Student: The target is the DNA sulfur modification protein DndE from Methanobrevibacter, possibly one domain of it: MAEGRRIYFDDEDEEKYNKLKTVKIFEKNKTNIDLFSLALIIGLKSGIRTPLGDSARGRVRESTINSSITKYLMMAIAVEEQGINVLANEDDYFKISEEYAKTGIGLLESKYVSEGSNLLDSMEMELVEFYDNKKIDQEE
The starting binder is a nanobody of 116 residues, numbered sequentially along the chain: EVQLVESGGGLVQAGGSLRLSCAASGSLSSFRSTGWYRQAPGKQRVVVASINRKGITYYSNSVKGRFTISRDNAKNTVYLQMNSLKPEDTAVYYCWLSQPGGSGYWGQGTQVTVSS

Backbone model:
Amino acid sequence: MAEGRRIYFDDEDEEKYNKLKTVKIFEKNKTNIDLFSLALIIGLKSGIRTPLGDSARGRVRESTINSSITKYLMMAIAVEEQGINVLANEDDYFKISEEYAKTGIGLLESKYVSEGSNLLDSMEMELVEFYDNKKIDQEE
Amino acid sequence: EVQLVESGGGLVQAGGSLRLSCAASGSLSSFRSTGWYRQAPGKQRVVVASINRKGITYYSNSVKGRFTISRDNAKNTVYLQMNSLKPEDTAVYYCWLSQPGGSGYWGQGTQVTVSS
């Protein structure tokens, strides 16, 4: 069975992905690839890359990655960080993005899951406004 | 090649404090991010805290508010101040430096034991 490069994340983060899928503001973005893509951008904005731990496993298959824009997003981020030659090493541009997403999924969970039910409700309204404004005011 | 040397681990009573240090043999400013993982007995290694070159931090929920990560670029050292320690904080603590291209550097680990 031929398997392409998968997107990896740790066992500890699988729970975060699953919890975030239950947050109302993500009802349109319930797949691991969608949440990975959001976490990637949040992590990139933070400027923090966190290496994956010993429990990292492939969680998103190549066919899902190739049917989305996420692979091109990962390539663009890696090029911005290391220059065009990084594209010659697929594993490198995946790892850069996986590390940004490691940070980003933690930031999303911390802000929108773990800070209490009342705070969560308030933050859900803030996040909905942020992402609605980003889609309307798109200038990426 | 960069080597990382952790220090500051030990045995401490619940509610106590420890400060871990991680000295790097190279310049910390060459790396975008650095931080700490920990591994409790029989468990997988999990993230504790991260800090980037600009001092922006991330903390896992289990340590947020109790632990503080910092870096001293002049001494090429990363610190983890651990306050209000609990028995569940017992673990081997590993520092790490991330590299652009993937693989980073990891320390050998320092044991922290919190007795009740």
């Amino acid at each position: 069975m031929a398997e392409g490069r998968r997107i990896y994340f740790d066992d500890e983060d699988e729970e975060k992905y699953n919890k975030l899928k239950t947050v109302k503001i993500f009802e349109k973005n319930k797949t691991n690839i969608d949440l990975f893509s959001l976490a990637l951008i949040i992590g990139l904005k933070s400027g923090i890359r966190t290496p994956l731990g010993d429990s990292a496993r492939g969680r998103v298959r190549e066919s899902t990655i190739n049917s989305s824009i996420t692979k091109y997003l990962m390539m663009a981020i890696a090029v911005e960080e290391q220059g065009i030659n990084v594209l010659a090493n697929e594993d490198d541009y995946f790892k850069i993005s996986e590390e940004y997403a490691k940070t980003g999924i933690g930031l999303l969970e911390s802000k929108y899951v773990s800070e209490g039910s009342n705070l969560l409700d308030s933050m859900e309204m803030e996040l909905v406004e942020f992402y609605d404004n980003k889609k309307i005011d798109q200038e990426e | 090649e960069v080597q990382l040397v952790e220090s500051g681990g030990g045995l401490v009573q619940a509610g106590g404090s420890l400060r871990l240090s991680c000295a790097a043999s190279g310049s910390l400013s060459s790396f975008r991010s650095t931080g700490w993982y920990r591994q409790a007995p029989g468990k997988q290694r999990v993230v504790v805290a991260s800090i980037n070159r600009k001092g922006i931090t991330y903390y896992s929920n289990s340590v947020k508010g109790r632990f503080t990560i910092s870096r001293d670029n002049a001494k090429n050292t990363v610190y983890l101040q651990m306050n209000s320690l609990k028995p569940e904080d017992t673990a081997v603590y590993y520092c790490w430096l991330s590299q652009p291209g993937g693989s980073g550097y990891w320390g050998q680990g320092t044991q922290v034991t919190v007795s009740s």
Where does the nanobody sit?

Tutor: On a face built from several target helices plus the loop from Gly47 to Ser55. All three of the binder's CDRs take part, and so does its framework: Gln44, Val46, Val47, Asn61 and Lys64 reach polar and charged helix residues, while Trp96 and Trp106 pack on the target's Pro51. Every structure and every binding outcome we discuss is a computed inference; none is an observation.

Student: The first candidate carries two mutations, Ser33Leu in CDR1 and Gln99Ser in CDR3. What do they replace?

Tutor: Ser33 packs on the target's Ile48 and hydrogen-bonds to the backbone of Arg49. Gln99 reaches Arg49 too, through its own backbone. The pair is predicted to be highly damaging, so the reference stays as it is. Neither new residue can be placed with confidence. Leucine cannot replace serine's side-chain hydrogen bond, which may contribute, but the two effects can't be separated here.

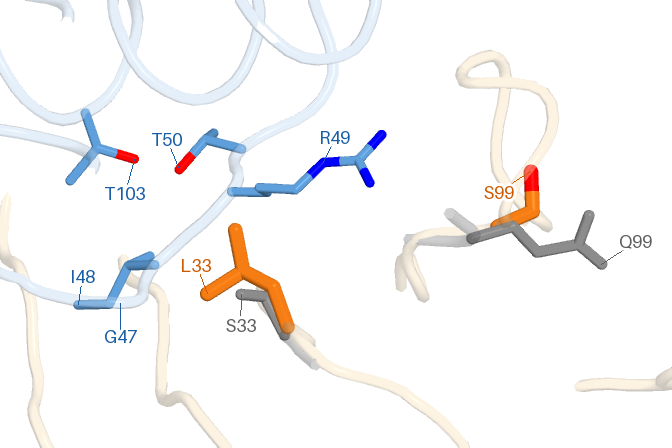
Ser33Leu and Gln99Ser laid onto the earlier design's pose, near target residues Gly47, Ile48, Arg49, Thr50 and Thr103; the old side chains are gray, the new ones orange and the target's residues blue. Here and below, any dashes link polar atoms that lie close in one sampled model; a bond that most other predictions lack is treated as absent in the text.

Student: Next, Ile56Leu in CDR2 together with Pro100Leu in CDR3?

Tutor: Ile56 only grazes the target's Ser46 and Ile48, whereas Pro100 makes a backbone hydrogen bond to Gln82. Predicted binding is strongly reduced, and the reference is unchanged. The model gives no reliable position for either leucine, so the contacts don't show which mutation is responsible.

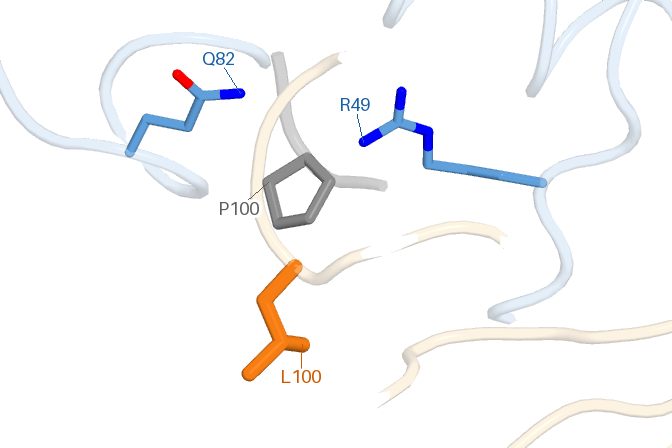
Pro100Leu laid onto the earlier design's pose, with the target's Arg49 and Gln82.

Student: Take position 56 alone, then: Ile56Trp?

Tutor: The starting point is the same light touch on Ser46 and Ile48. This candidate is less likely to bind, by the model, and is not carried forward. The tryptophan has no dependable placement. Its much larger side chain may simply not fit well here.

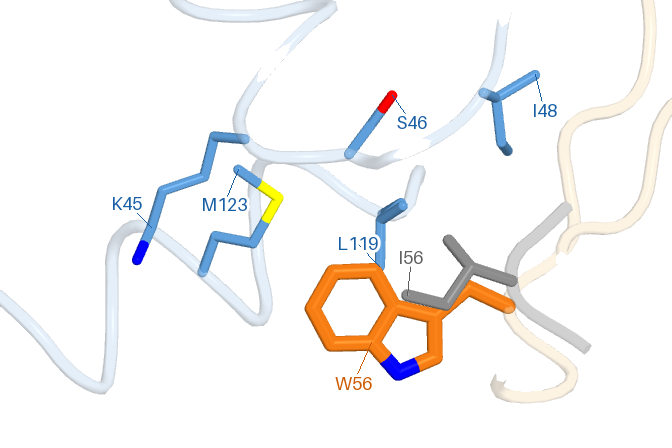
Ile56Trp beside the target's Lys45, Ser46, Ile48, Leu119 and Met123.

Student: And Ile56Met, which swaps one greasy side chain for a longer, unbranched one?

Tutor: It again replaces an isoleucine with only slight contact. The mutation is predicted to be advantageous, and it becomes the new reference. Yet Met56 touches Ser46 and Ile48 just as lightly. Elsewhere, Arg32 now packs on the target's Arg49, while Tyr37 loses its packing on Pro51, Asn61 its hydrogen bond to Ser114 and Lys64 its salt bridge with Glu115. These contacts don't explain the gain.

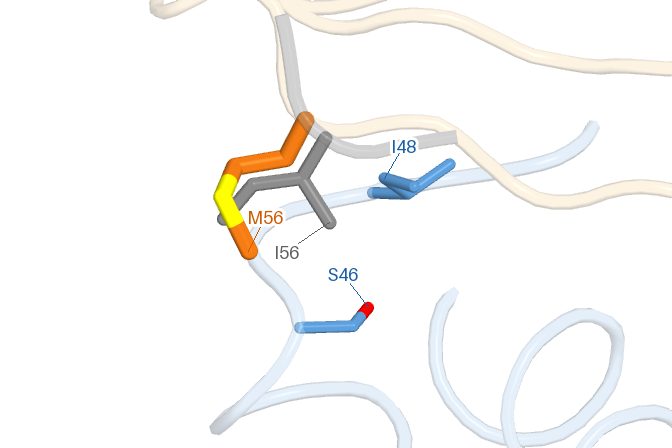
Ile56Met with the target's Ser46 and Ile48.

Student: Now CDR1 again: Arg32Gln. What is the arginine doing?

Tutor: It forms a salt bridge with the target's Glu81 and packs on both Glu81 and Arg49, which puts two positive charges close together. With glutamine, the candidate is predicted to bind more tightly, and it becomes the reference. Gln32 gives up the salt bridge but hydrogen-bonds to the backbone of Gly47 and Arg49, and still packs on Arg49. Relief from the like charge is a plausible reason.

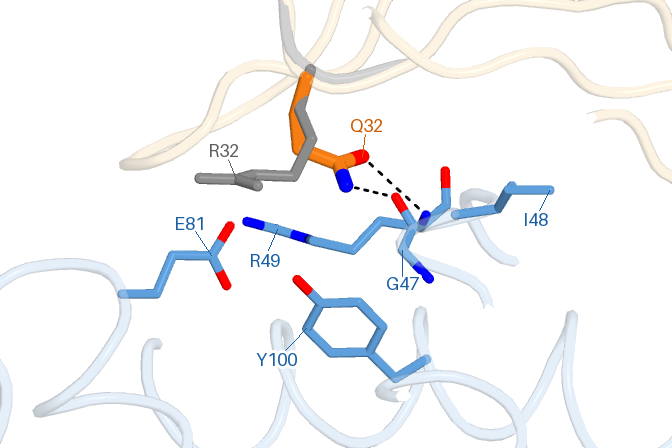
Arg32Gln near the target's Gly47, Ile48, Arg49, Glu81 and Tyr100.

Student: What about Tyr58Leu, at the end of CDR2?

Tutor: Tyr58 packs on the target's Gly106 and Leu107. Its replacement brings a large predicted loss, so the reference holds. Leu58 keeps only the Leu107 contact. Gln32 also loses its contacts with Gly47 and Arg49, though Trp96 gains packing on Arg49. Leucine lacks tyrosine's broad aromatic ring, which probably matters on this surface.

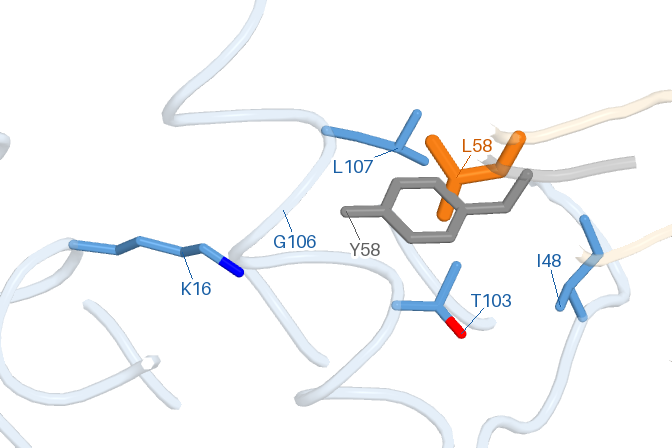
Tyr58Leu with the target's Lys16, Ile48, Thr103, Gly106 and Leu107.

Student: Gly102Pro, in CDR3?

Tutor: Gly102 brushes the target's Arg49, Gln82 and Lys95. The model sees practically no difference, and the reference is kept. Pro102 packs on Asp92, but Gln32 loses both backbone hydrogen bonds. Those changes may offset one another.

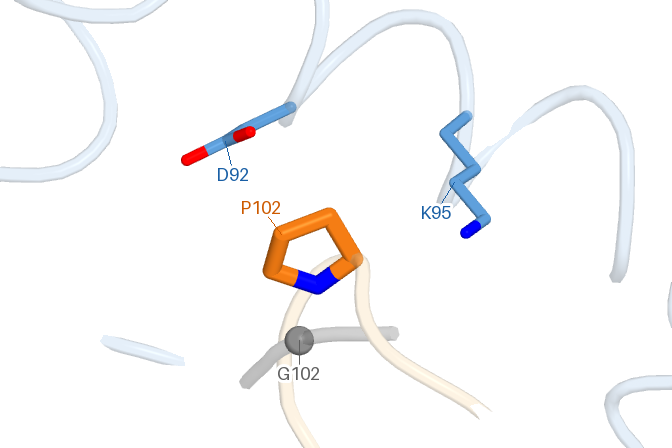
Gly102Pro with the target's Asp92 and Lys95.

Student: Suppose Gly102Pro is combined with Met56Lys?

Tutor: In the current reference, Met56 packs on the target's Ile48, and Gly102 has the same slight contacts as before. The combination is predicted to bind more weakly, and is set aside. Pro102 packs on Asp92 again, and Gly101 gains a backbone hydrogen bond to Arg49, but Lys56 only skims Lys45, Ser46 and Ile48. Since Gly102Pro alone changes little, Met56Lys is the likelier cause, perhaps because it brings a positive charge near the target's Lys45.

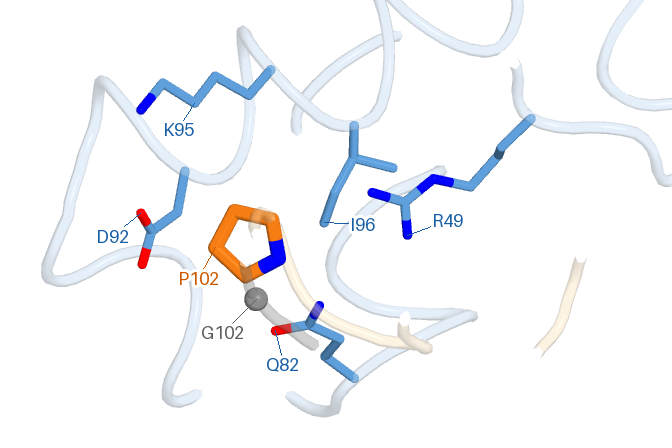
Gly102Pro, from the candidate that also carries Met56Lys, with the target's Arg49, Gln82, Asp92, Lys95 and Ile96.

Student: Back to position 33, this time with an aromatic: Ser33Phe?

Tutor: Ser33 holds its hydrogen bond to the backbone of the target's Arg49. Predicted binding is reduced, and the reference remains. Phe33 packs on Ile48 and Arg49, and Met56 gains packing on Ser46, but Gln32 loses its contacts with Gly47 and Arg49. Phenylalanine's side chain can't form serine's hydrogen bond, a likely part of the cost.

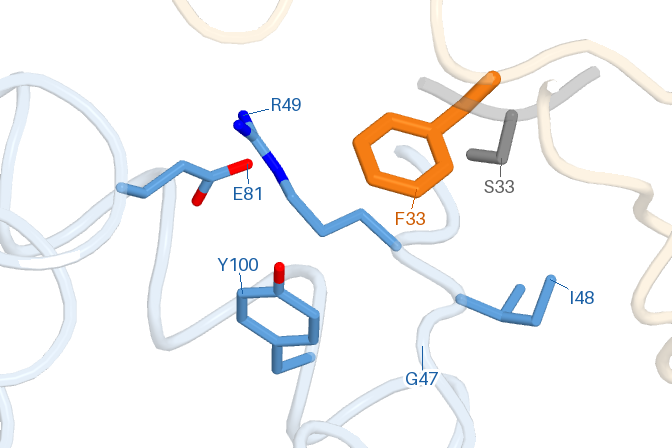
Ser33Phe near the target's Gly47, Ile48, Arg49, Glu81 and Tyr100.

Student: Does position 58 accept an acid, as in Tyr58Glu?

Tutor: The tyrosine being replaced packs on Gly106 and Leu107. Glutamate here is predicted to be severely damaging, and the reference stands. Glu58 packs on Leu107 alone, Gln32 loses both backbone hydrogen bonds, and Tyr37 loses its own to Gly53. A charged side chain is probably a poor match for greasy Leu107.

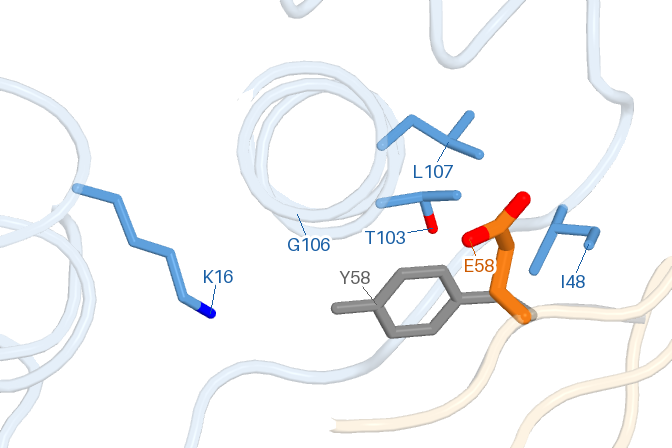
Tyr58Glu with the target's Lys16, Ile48, Thr103, Gly106 and Leu107.

Student: Ser50Tyr, then, also in CDR2?

Tutor: Ser50 hydrogen-bonds to the target's Thr50. With tyrosine the candidate is far less likely to bind, by the model, so nothing is carried forward. Tyr50 has no trustworthy pose. Serine is small, and the extra bulk may be hard to accommodate.

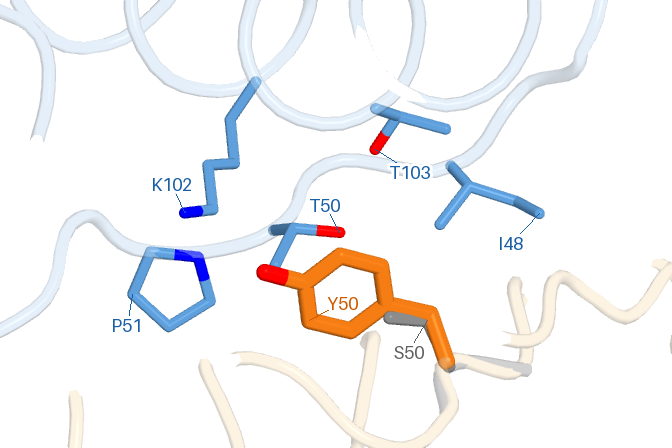
Ser50Tyr laid onto the earlier design's pose, near the target's Ile48, Thr50, Pro51, Lys102 and Thr103.

Student: Ser33Asp looks gentler, being small and still able to hydrogen-bond?

Tutor: The bond at stake is the one to the backbone of Arg49. Even so, the predicted loss is large, and the reference is unchanged. Asp33 keeps that hydrogen bond, while Gln32 loses its contacts with Gly47 and Arg49. The contacts only partly account for so large a drop.

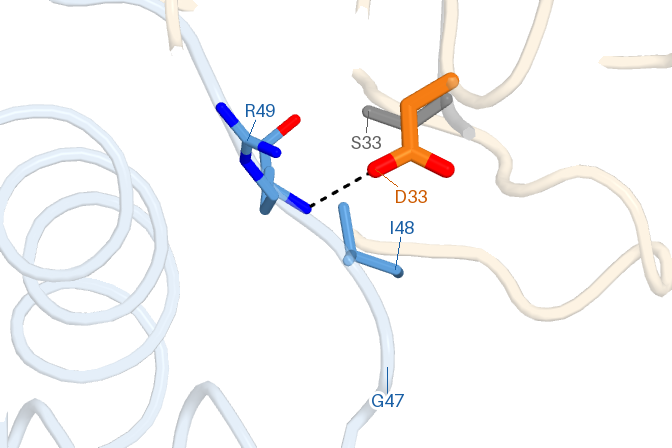
Ser33Asp with the target's Gly47, Ile48 and Arg49.

Student: Next come Tyr58Gly and, in CDR3, Gly101Asn?

Tutor: Tyr58 supplies the packing on Gly106 and Leu107; Gly101 barely meets Arg49 and Gln82. Together the mutations are predicted to weaken binding greatly, and the reference stays. Neither new residue is confidently placed. Glycine has no side chain to replace the ring, which fits the other losses at position 58, but the share due to Gly101Asn is unknown.

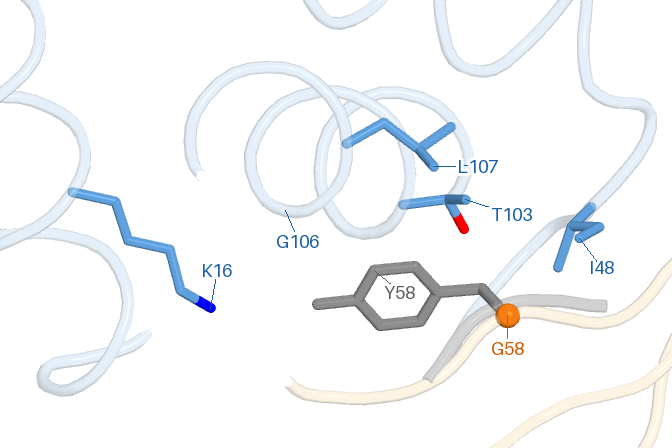
Tyr58Gly laid onto the earlier design's pose, near the target's Lys16, Ile48, Thr103, Gly106 and Leu107.

Student: Ser98Gly, in CDR3?

Tutor: Ser98 has slight contact with the target's Arg49 and Glu99. Its loss is predicted to be tolerated, with binding about level, and the reference is retained. Gly98 makes no lasting contact, and Gln32 loses its hydrogen bond to Arg49. There was little at position 98 to lose.

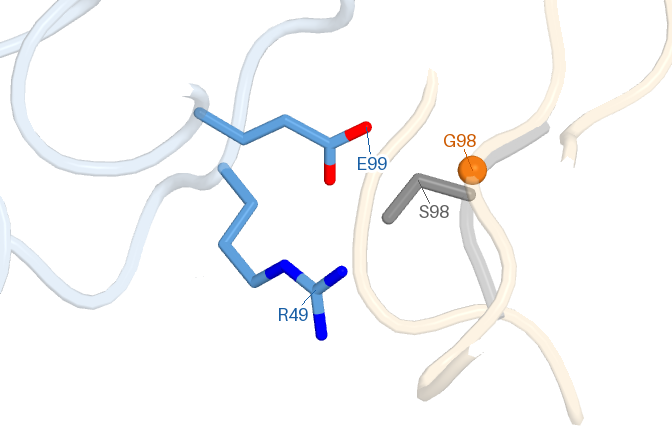
Ser98Gly with the target's Arg49 and Glu99.

Student: And Ser50Lys, putting a long, charged side chain where the serine is?

Tutor: The serine's hydrogen bond to Thr50 is again what is at risk. Predicted binding falls sharply, and the reference does not change. Lys50 can't be positioned reliably. As with tyrosine, size is a reasonable suspect.

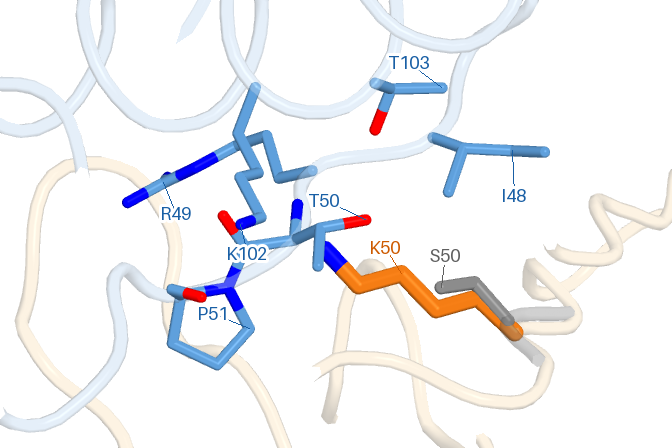
Ser50Lys laid onto the earlier design's pose, near the target's Ile48, Arg49, Thr50, Pro51, Lys102 and Thr103.

Student: What of Pro100Arg with Gly104Asp, both in CDR3?

Tutor: In the reference, Pro100 makes a backbone hydrogen bond to the target's Arg49, and Gly104 has no steady contact. The pair brings a predicted gain and becomes the reference. Arg100 merely grazes Glu81 and Gln82. Asp104 packs on Pro51 and forms a salt bridge with Lys95, despite sitting near the like-charged Glu99. Gly102 gains a backbone hydrogen bond to Lys95, while Gln99 loses its own to Arg49. The new salt bridge is a plausible contributor, but neither mutation was tested alone.

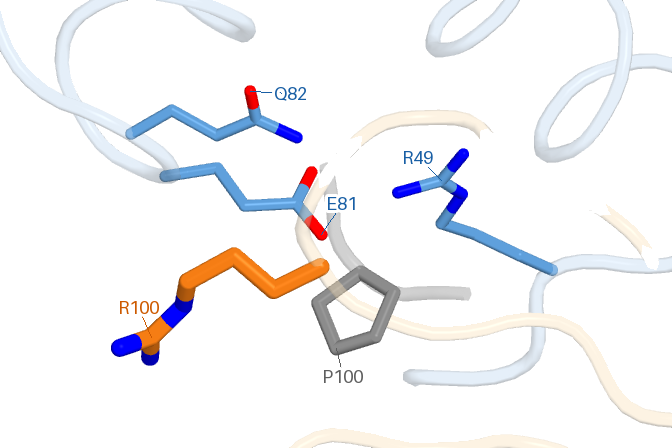
Pro100Arg, from the candidate that also carries Gly104Asp, with the target's Arg49, Glu81 and Gln82.

Student: Which design ends up best overall?

Tutor: That last one, which combines Arg32Gln, Ile56Met, Pro100Arg and Gly104Asp. It is predicted to bind much more tightly than the start. Its sequence is: EVQLVESGGGLVQAGGSLRLSCAASGSLSSFQSTGWYRQAPGKQRVVVASINRKGMTYYSNSVKGRFTISRDNAKNTVYLQMNSLKPEDTAVYYCWLSQRGGSDYWGQGTQVTVSS

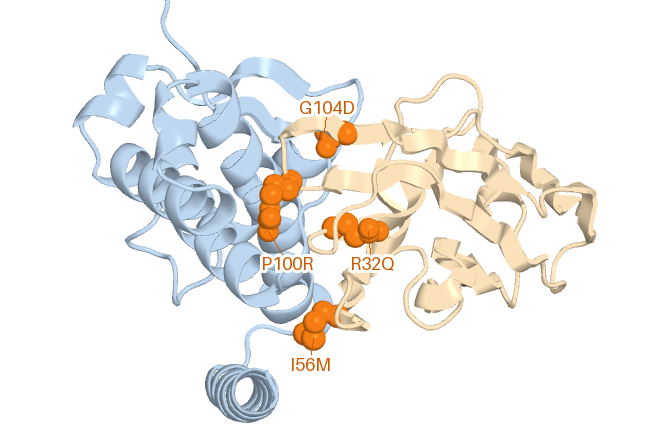
The whole final complex, with the target in pale blue, the binder in pale orange and the side chains that differ from the start as orange spheres.

Student: So what does this target want from a binder?

Tutor: The predictions favor an aromatic at position 58, where tyrosine covers Gly106 and Leu107; leucine and glutamate both lose heavily. They favor keeping serine at 33 and 50, beside the target's 47–55 loop. Bulk is a likely problem at 50, while at 33 even small, charged aspartate fares badly.

Position 56 suits methionine better than isoleucine; avoid tryptophan and probably lysine. At 32, neutral, polar glutamine beats arginine near the target's Arg49, although its own hydrogen bonds come and go and are absent from the final interface. An acid at 104 can pair with Lys95, but its benefit is known only alongside Pro100Arg. Positions 98 and 102 tolerate the single changes tried.

Several contacts were never tested by mutation but recur in the final model, so they seem worth keeping: Trp96 and Trp106 on Pro51, Gln44 with Asp11, Val47 with Glu12 and Lys102, Asn61 with Glu109, and Lys64 with Glu115.